Researcher: How can a nanobody grip a largely helical surface where greasy side chains lie among charged and polar ones, covering the former without stranding the latter? The target is a bacterial cytoplasmic protein.

Target sequence: MEDIRQERKEIIKRINYVTGQLQGIRKMIEENRNCLEVVQQLKASKSGVENIIAIMAHSEICQSHLSEEELKKVIKIISSS

Starting nanobody: QVQLQESGGGLVQAGGSLRLSCAASGTIGSILLEGWYRQAPGKEREFVAAILNGRSKAYADSVKGRFTISRDNAKNTVYLQMNSLKPEDTAVYYCAVVTLDPGTGRTDDYWGQGTQVTVSS

In silico complex, binder last:
Amino acid sequence: MEDIRQERKEIIKRINYVTGQLQGIRKMIEENRNCLEVVQQLKASKSGVENIIAIMAHSEICQSHLSEEELKKVIKIISSS
Amino acid sequence: QVQLQESGGGLVQAGGSLRLSCAASGTIGSILLEGWYRQAPGKEREFVAAILNGRSKAYADSVKGRFTISRDNAKNTVYLQMNSLKPEDTAVYYCAVVTLDPGTGRTDDYWGQGTQVTVSS
Repeated sequence: MEDIRQERKEIIKRINYVTGQLQGIRKMIEENRNCLEVVQQLKASKSGVENIIAIMAHSEICQSHLSEEELKKVIKIISSS
Repeated sequence: QVQLQESGGGLVQAGGSLRLSCAASGTIGSILLEGWYRQAPGKEREFVAAILNGRSKAYADSVKGRFTISRDNAKNTVYLQMNSLKPEDTAVYYCAVVTLDPGTGRTDDYWGQGTQVTVSS
């Protein structure tokens, strides 16, 4: 239980980081910042979410309640590039 | 960096058995996923079996009850025991590993070269 609670806090912290990153990108768009600069930052946010998916799939949160059919779907998500 | 070495493929008659091995070596960090995929000529690569986090096992419906995935932690080796083989199991079988960097959450995919399994009628 303590491990799951700590894992949840860590995942939420990473989500908060990406949320802040996206808010910054919104401001860049409002300020008419260079298109390439905005797109590069959006790709960084996408990578951050993909990293959260992998950490979530690794966690005890995810493993403790998956049916075999759900497990196959998680495996498909993390094994496709 | 991870290197995968596959072995155990070959020619076998229908109803027979084979055991595939995939030995992992190199700098092996945290393993998120390890498994087997196969590709028959003219078909897309398909999922066969996998172990998530060294614990949770899943199988394609077409092999369930006939194939068993397992691992030997001491040897960093994953096995696929294939029983009651059918001609439709004929394919190149690939070992795959997905590693996770727990600090960043980045994953890396590693694939073996493939081993041919041919099941004759």

Modeller: Everything said here about binding, structures and outcomes alike, is computed rather than measured. Numbering is sequential along each chain. Each design alters the nanobody and is compared with the incumbent, the best so far.

Researcher: What does L100->N + T104->S do in CDR3?

Modeller: The calculation strongly disfavors it. L100 lay against target A54 and H58, and T104's backbone hydrogen-bonded to target N51. The variant has no reliable pose. A polar amide may cover that patch poorly, but the two substitutions cannot be separated.

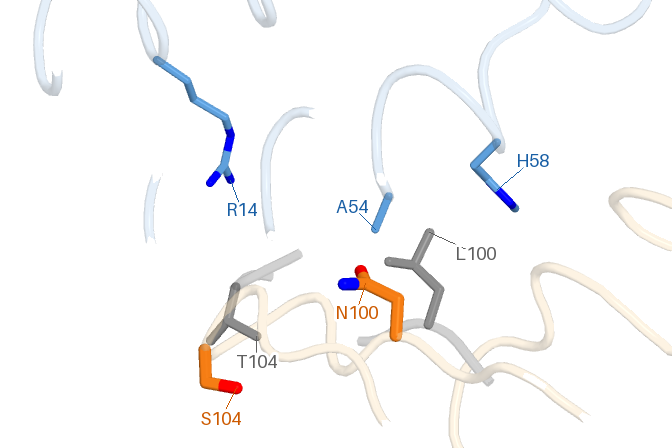
L100->N + T104->S near target R14, A54 and H58, with old side chains gray, new ones orange and target residues blue. Only one of the repeated predictions is pictured each time, with dashes for its possible hydrogen bonds; the text goes by what most predictions agree on, which may be fewer bonds.

Researcher: And N53->R, in CDR2?

Modeller: It is predicted to destabilize the complex greatly. N53 hydrogen-bonds to target H58, Q63 and the backbone of A57. With arginine the binding mode becomes uncertain, perhaps because its long, charged side chain cannot replace a compact amide that both donates and accepts hydrogen bonds.

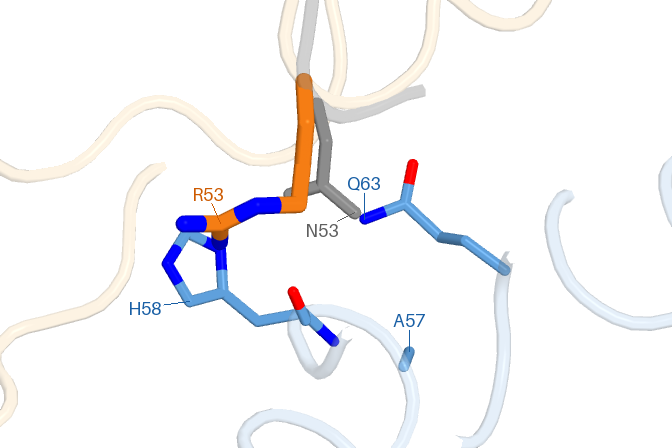
N53->R overlaid on the incumbent's pose, beside target A57, H58 and Q63.

Researcher: What about L52->F + N53->A?

Modeller: That pair is disfavored, with no dependable placement. Alanine cannot make N53's side-chain hydrogen bonds, and phenylalanine adds bulk where L52 met target L71. Either could be responsible.

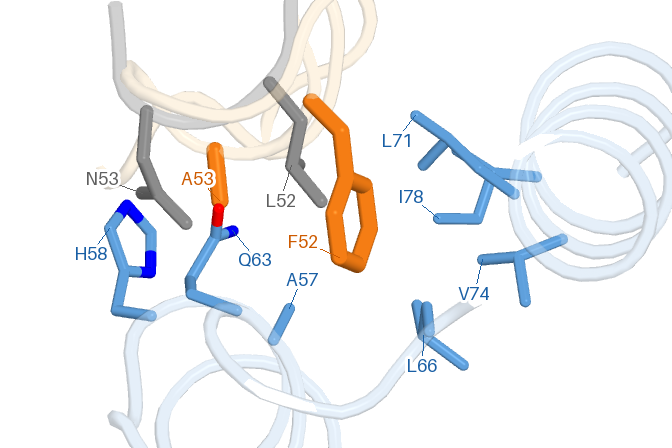
L52->F + N53->A among target residues including H58, Q63 and L71.

Researcher: How does N53->H + T104->I fare?

Modeller: The calculation disfavors it heavily and settles on no convincing pose. Histidine can hydrogen-bond, but its ring may not fit between target H58 and Q63. Isoleucine might also disturb the CDR3 backbone bonded to target N51.

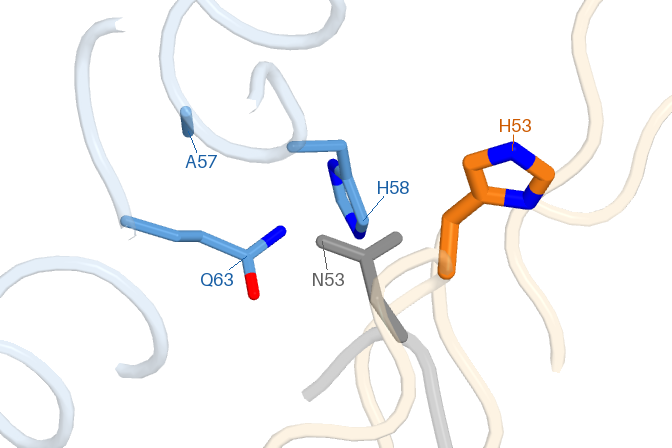
N53->H beside target A57, H58 and Q63.

Researcher: And G105->L + R106->K, in CDR3?

Modeller: Marked destabilization is predicted, and the pose is unresolved. G105 and R106 only grazed the target around N51, so contacts explain little. Glycine may allow a loop shape that leucine resists, though that is untested alone.

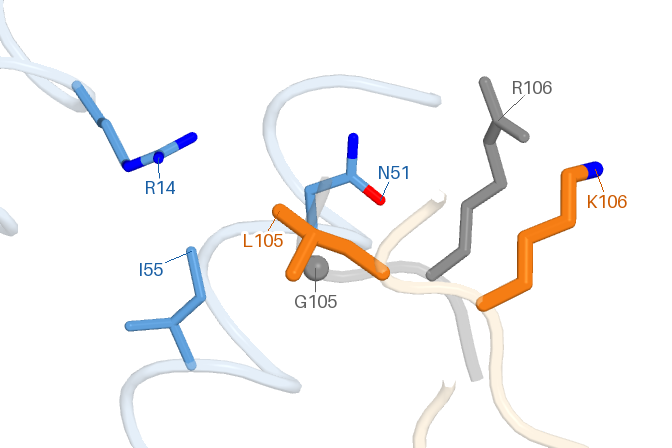
G105->L + R106->K near target R14, N51 and I55.

Researcher: What comes of S56->K + D109->N?

Modeller: The calculation is essentially indifferent, so the starting design remains the incumbent. In CDR2, K56 keeps serine's contact with target L71, reaches Q63 and hydrogen-bonds to its backbone. N109 in CDR3, like the aspartate, only brushes the target. Binder L32 loses target A54, possibly offsetting any gain.

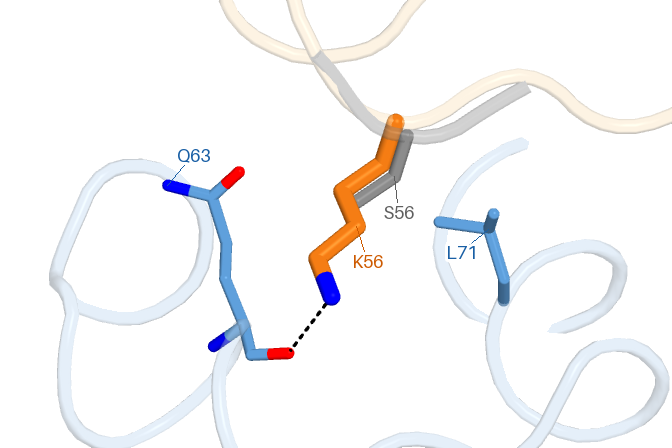
S56->K beside target Q63 and L71.

Researcher: And Y59->D + L100->I?

Modeller: This design is favored and becomes the incumbent. I100 retains target A54 and H58 and adds I55, so its branching may suit that helix face. In CDR2, residue 59's backbone bonding moves from target E68 and K72 to K76. Other contacts shift too, with binder L32 and L33 losing target I78 and I75, respectively. Neither substitution earns the credit alone.

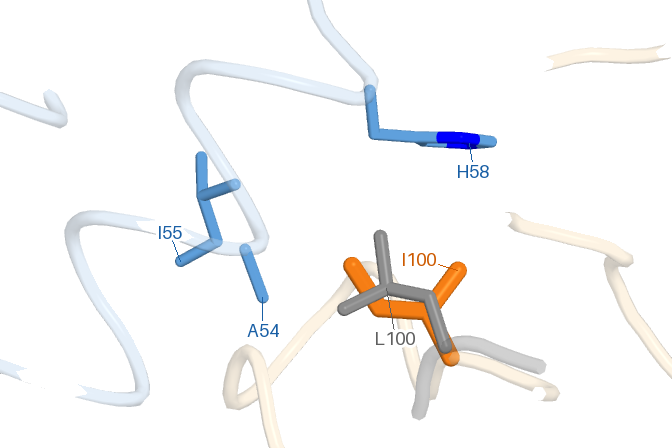
L100->I beside target A54, I55 and H58.

Researcher: What happens with L32->I + S56->A?

Modeller: The pair is predicted to destabilize the complex. In CDR1, I32 touches target A54, A57 and H58, just as leucine did. A56 keeps target L71 but lacks the hydroxyl that bonded to Q63 in the incumbent, and binder T104 loses its bond to target N51. Those polar losses may account for it.

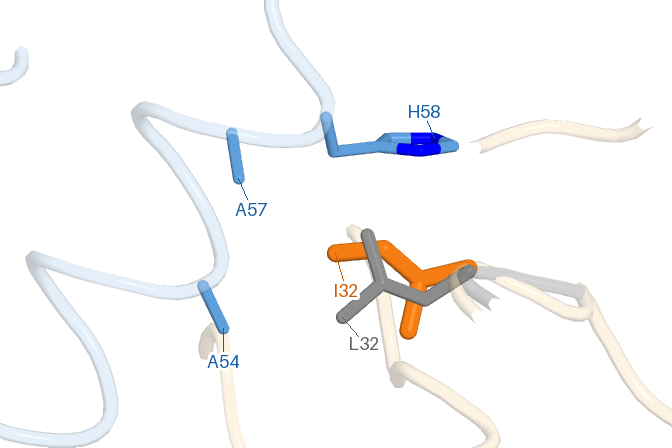
L32->I beside target A54, A57 and H58.

Researcher: And L32->F alone?

Modeller: It is strongly disfavored. The ring keeps target A54, A57 and H58 and also reaches I78, so the contacts do not explain the result. A rigid aromatic group may simply fit less comfortably than leucine.

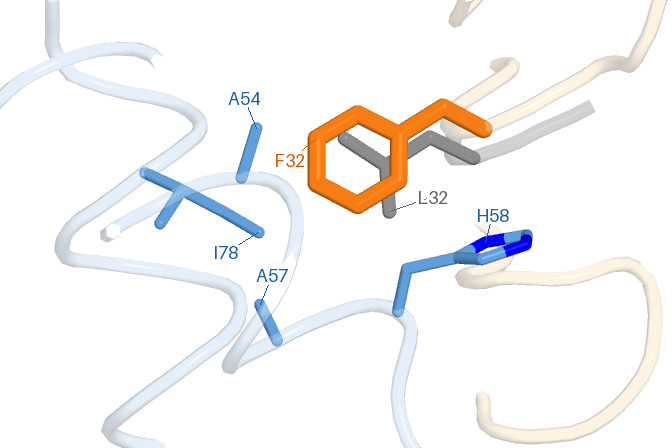
L32->F beside target A54, A57, H58 and I78.

Researcher: What about L32->N + L52->H?

Modeller: The prediction is severe destabilization, without a trustworthy pose. L32 covered the target's A54 patch, and L52 rested on target I75. Making both more polar probably weakens the hydrophobic center, though their shares are unknown.

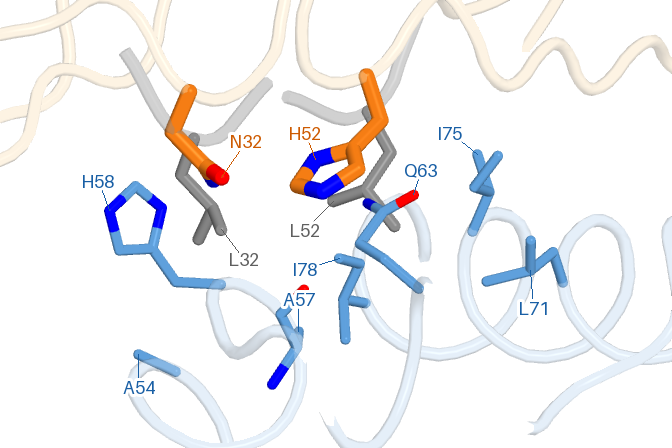
L32->N + L52->H overlaid on the incumbent's pose, near target residues including A54, H58 and I75.

Researcher: How about A50->F + I100->F?

Modeller: The calculation weighs heavily against it. F50 in CDR2 merely skims target I75, as alanine did, while F100 keeps target H58 but gives up A54 and I55. Binder D61 gains a salt bridge to target K72, but T104 loses its bond to target R14. The rings seem to add bulk without filling useful space.

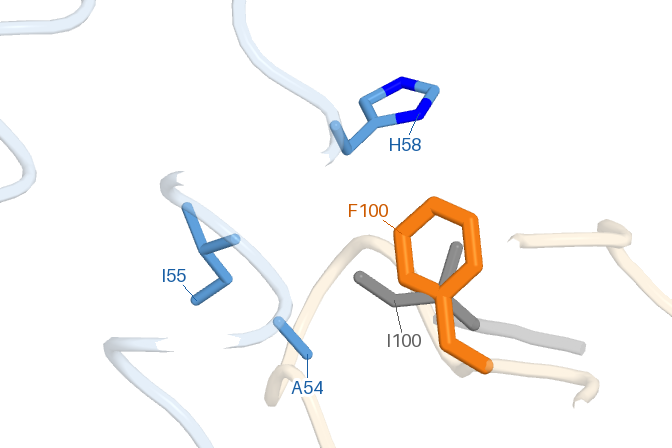
I100->F beside target A54, I55 and H58.

Researcher: And D109->H?

Modeller: It is predicted to stabilize the complex and is carried forward. Aspartate had no lasting target contact, whereas histidine lies against S79 and S81 at the target's C-terminus. Binder L32 and L33 also regain target I78 and I75, though a few other contacts lapse. The ring probably supplies useful surface. Charge removal may help, but the earlier design containing N109 showed no net gain.

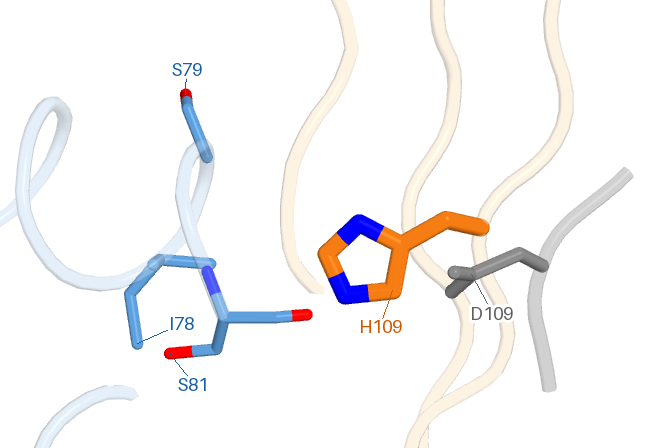
D109->H beside target I78, S79 and S81.

Researcher: What does S56->L + D59->H do?

Modeller: The calculation favors it, making it the new incumbent. L56 extends serine's contact with target L71 to include Q63. D59 sat near the equally negative target E68, while histidine only lightly touches E68 and K72. Better nonpolar coverage and relief of repulsion are both plausible contributors.

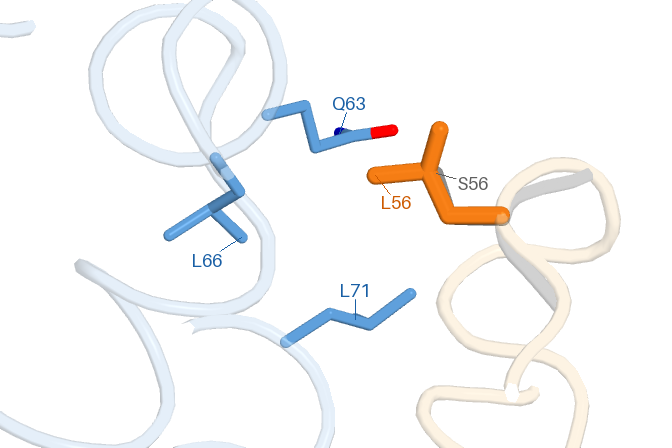
S56->L beside target Q63, L66 and L71.

Researcher: And L33->F + L56->K?

Modeller: A large loss of stability is predicted. In CDR1, F33 holds target I75 but drops I78, which binder V98 also loses. K56 keeps target Q63 and L71 and bonds to Q63's backbone, while binder R55 loses its bond to Q63. Lysine appeared tolerable earlier, which casts suspicion on F33, but here it replaces leucine rather than serine.

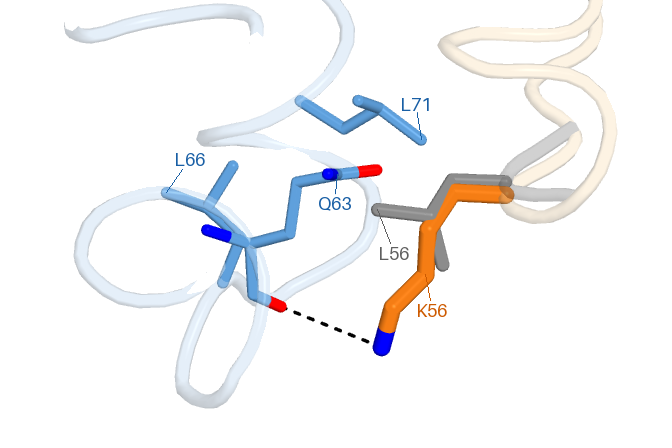
L56->K beside target Q63, L66 and L71.

Researcher: What about A50->V?

Modeller: Valine is disfavored. It touches target I75 as alanine did, but framework F47 loses that contact, and H59 gains a backbone bond to target K72. Extra bulk at position 50 may crowd a neighbor off the helix.

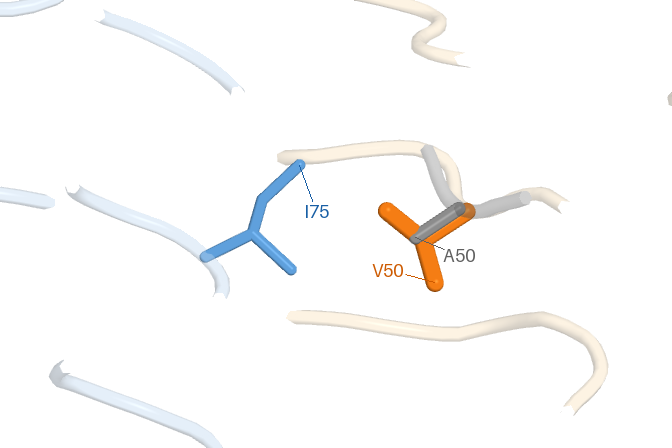
A50->V beside target I75.

Researcher: And L32->G + I100->R?

Modeller: Together they are predicted to destabilize the complex substantially. Glycine abandons nearly all of leucine's contacts, and arginine keeps target H58 without A54 or I55. Binder N53's hydrogen bonds also rearrange. Uncovering the patch around target A54 is a likely cost.

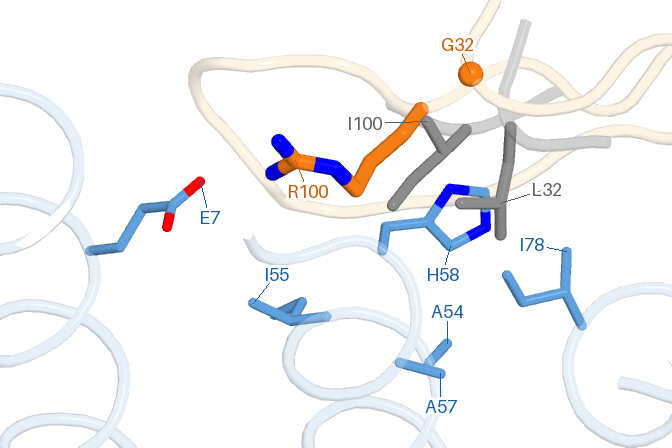
L32->G + I100->R among target residues including A54, I55, H58 and I78.

Researcher: How does L33->R fare?

Modeller: It is sharply disfavored by the calculation, and no credible pose emerges. L33 lay across target I75 and I78, hydrocarbon side chains that presumably offer arginine's charge no compensation for leaving water.

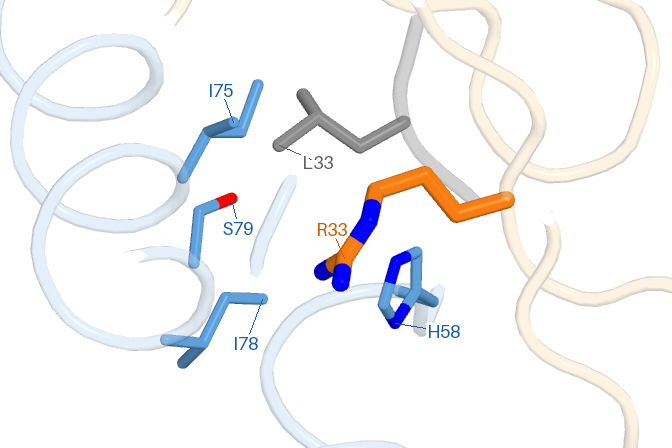
L33->R near target H58, I75, I78 and S79.

Researcher: Which design is best overall?

Modeller: The one carrying S56->L + Y59->H + L100->I + D109->H, with position 59 reached by way of aspartate. It is strongly favored over the start, and its predicted interface is confident.

Final nanobody: QVQLQESGGGLVQAGGSLRLSCAASGTIGSILLEGWYRQAPGKEREFVAAILNGRLKAHADSVKGRFTISRDNAKNTVYLQMNSLKPEDTAVYYCAVVTIDPGTGRTDHYWGQGTQVTVSS

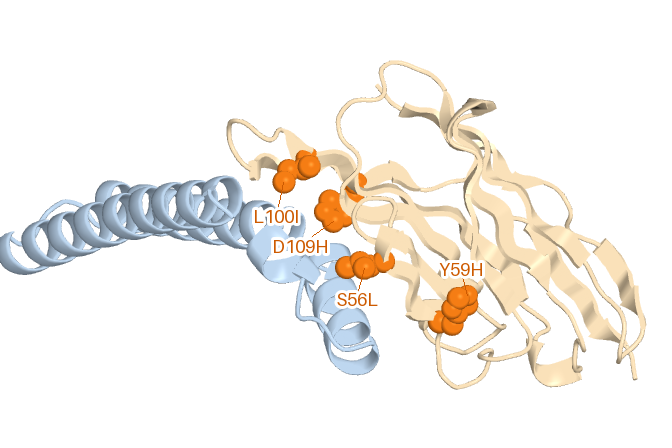
The final complex, with the target pale blue, the nanobody pale orange and side chains differing from the start as orange spheres.

Researcher: So what does this target want from a binder?

Modeller: The predictions favor medium-sized aliphatic side chains over its nonpolar patches: binder L32 and I100 around target A54 and H58, L33 on target I75 and I78, and L52 and L56 at target L71. They favor a small residue at binder position 50, leaving room for F47, and asparagine at 53 to bond with target A57, H58 and Q63.

At the rim, they favor histidine at binder position 109 against target S79. The best design also retains binder Y37's hydrogen bond to S79, salt bridges from binder D61 and K64 to target K72 and E68, and CDR3 backbone bonds from G103 and T104 to target R14 and N51.

The predictions argue against aromatic bulk or charge in the hydrophobic center, against replacing N53 and, more tentatively, against altering binder positions 104 to 106 or leaving an acid near target E68. Much of this evidence comes from paired substitutions, so the pattern is firmer than any single attribution.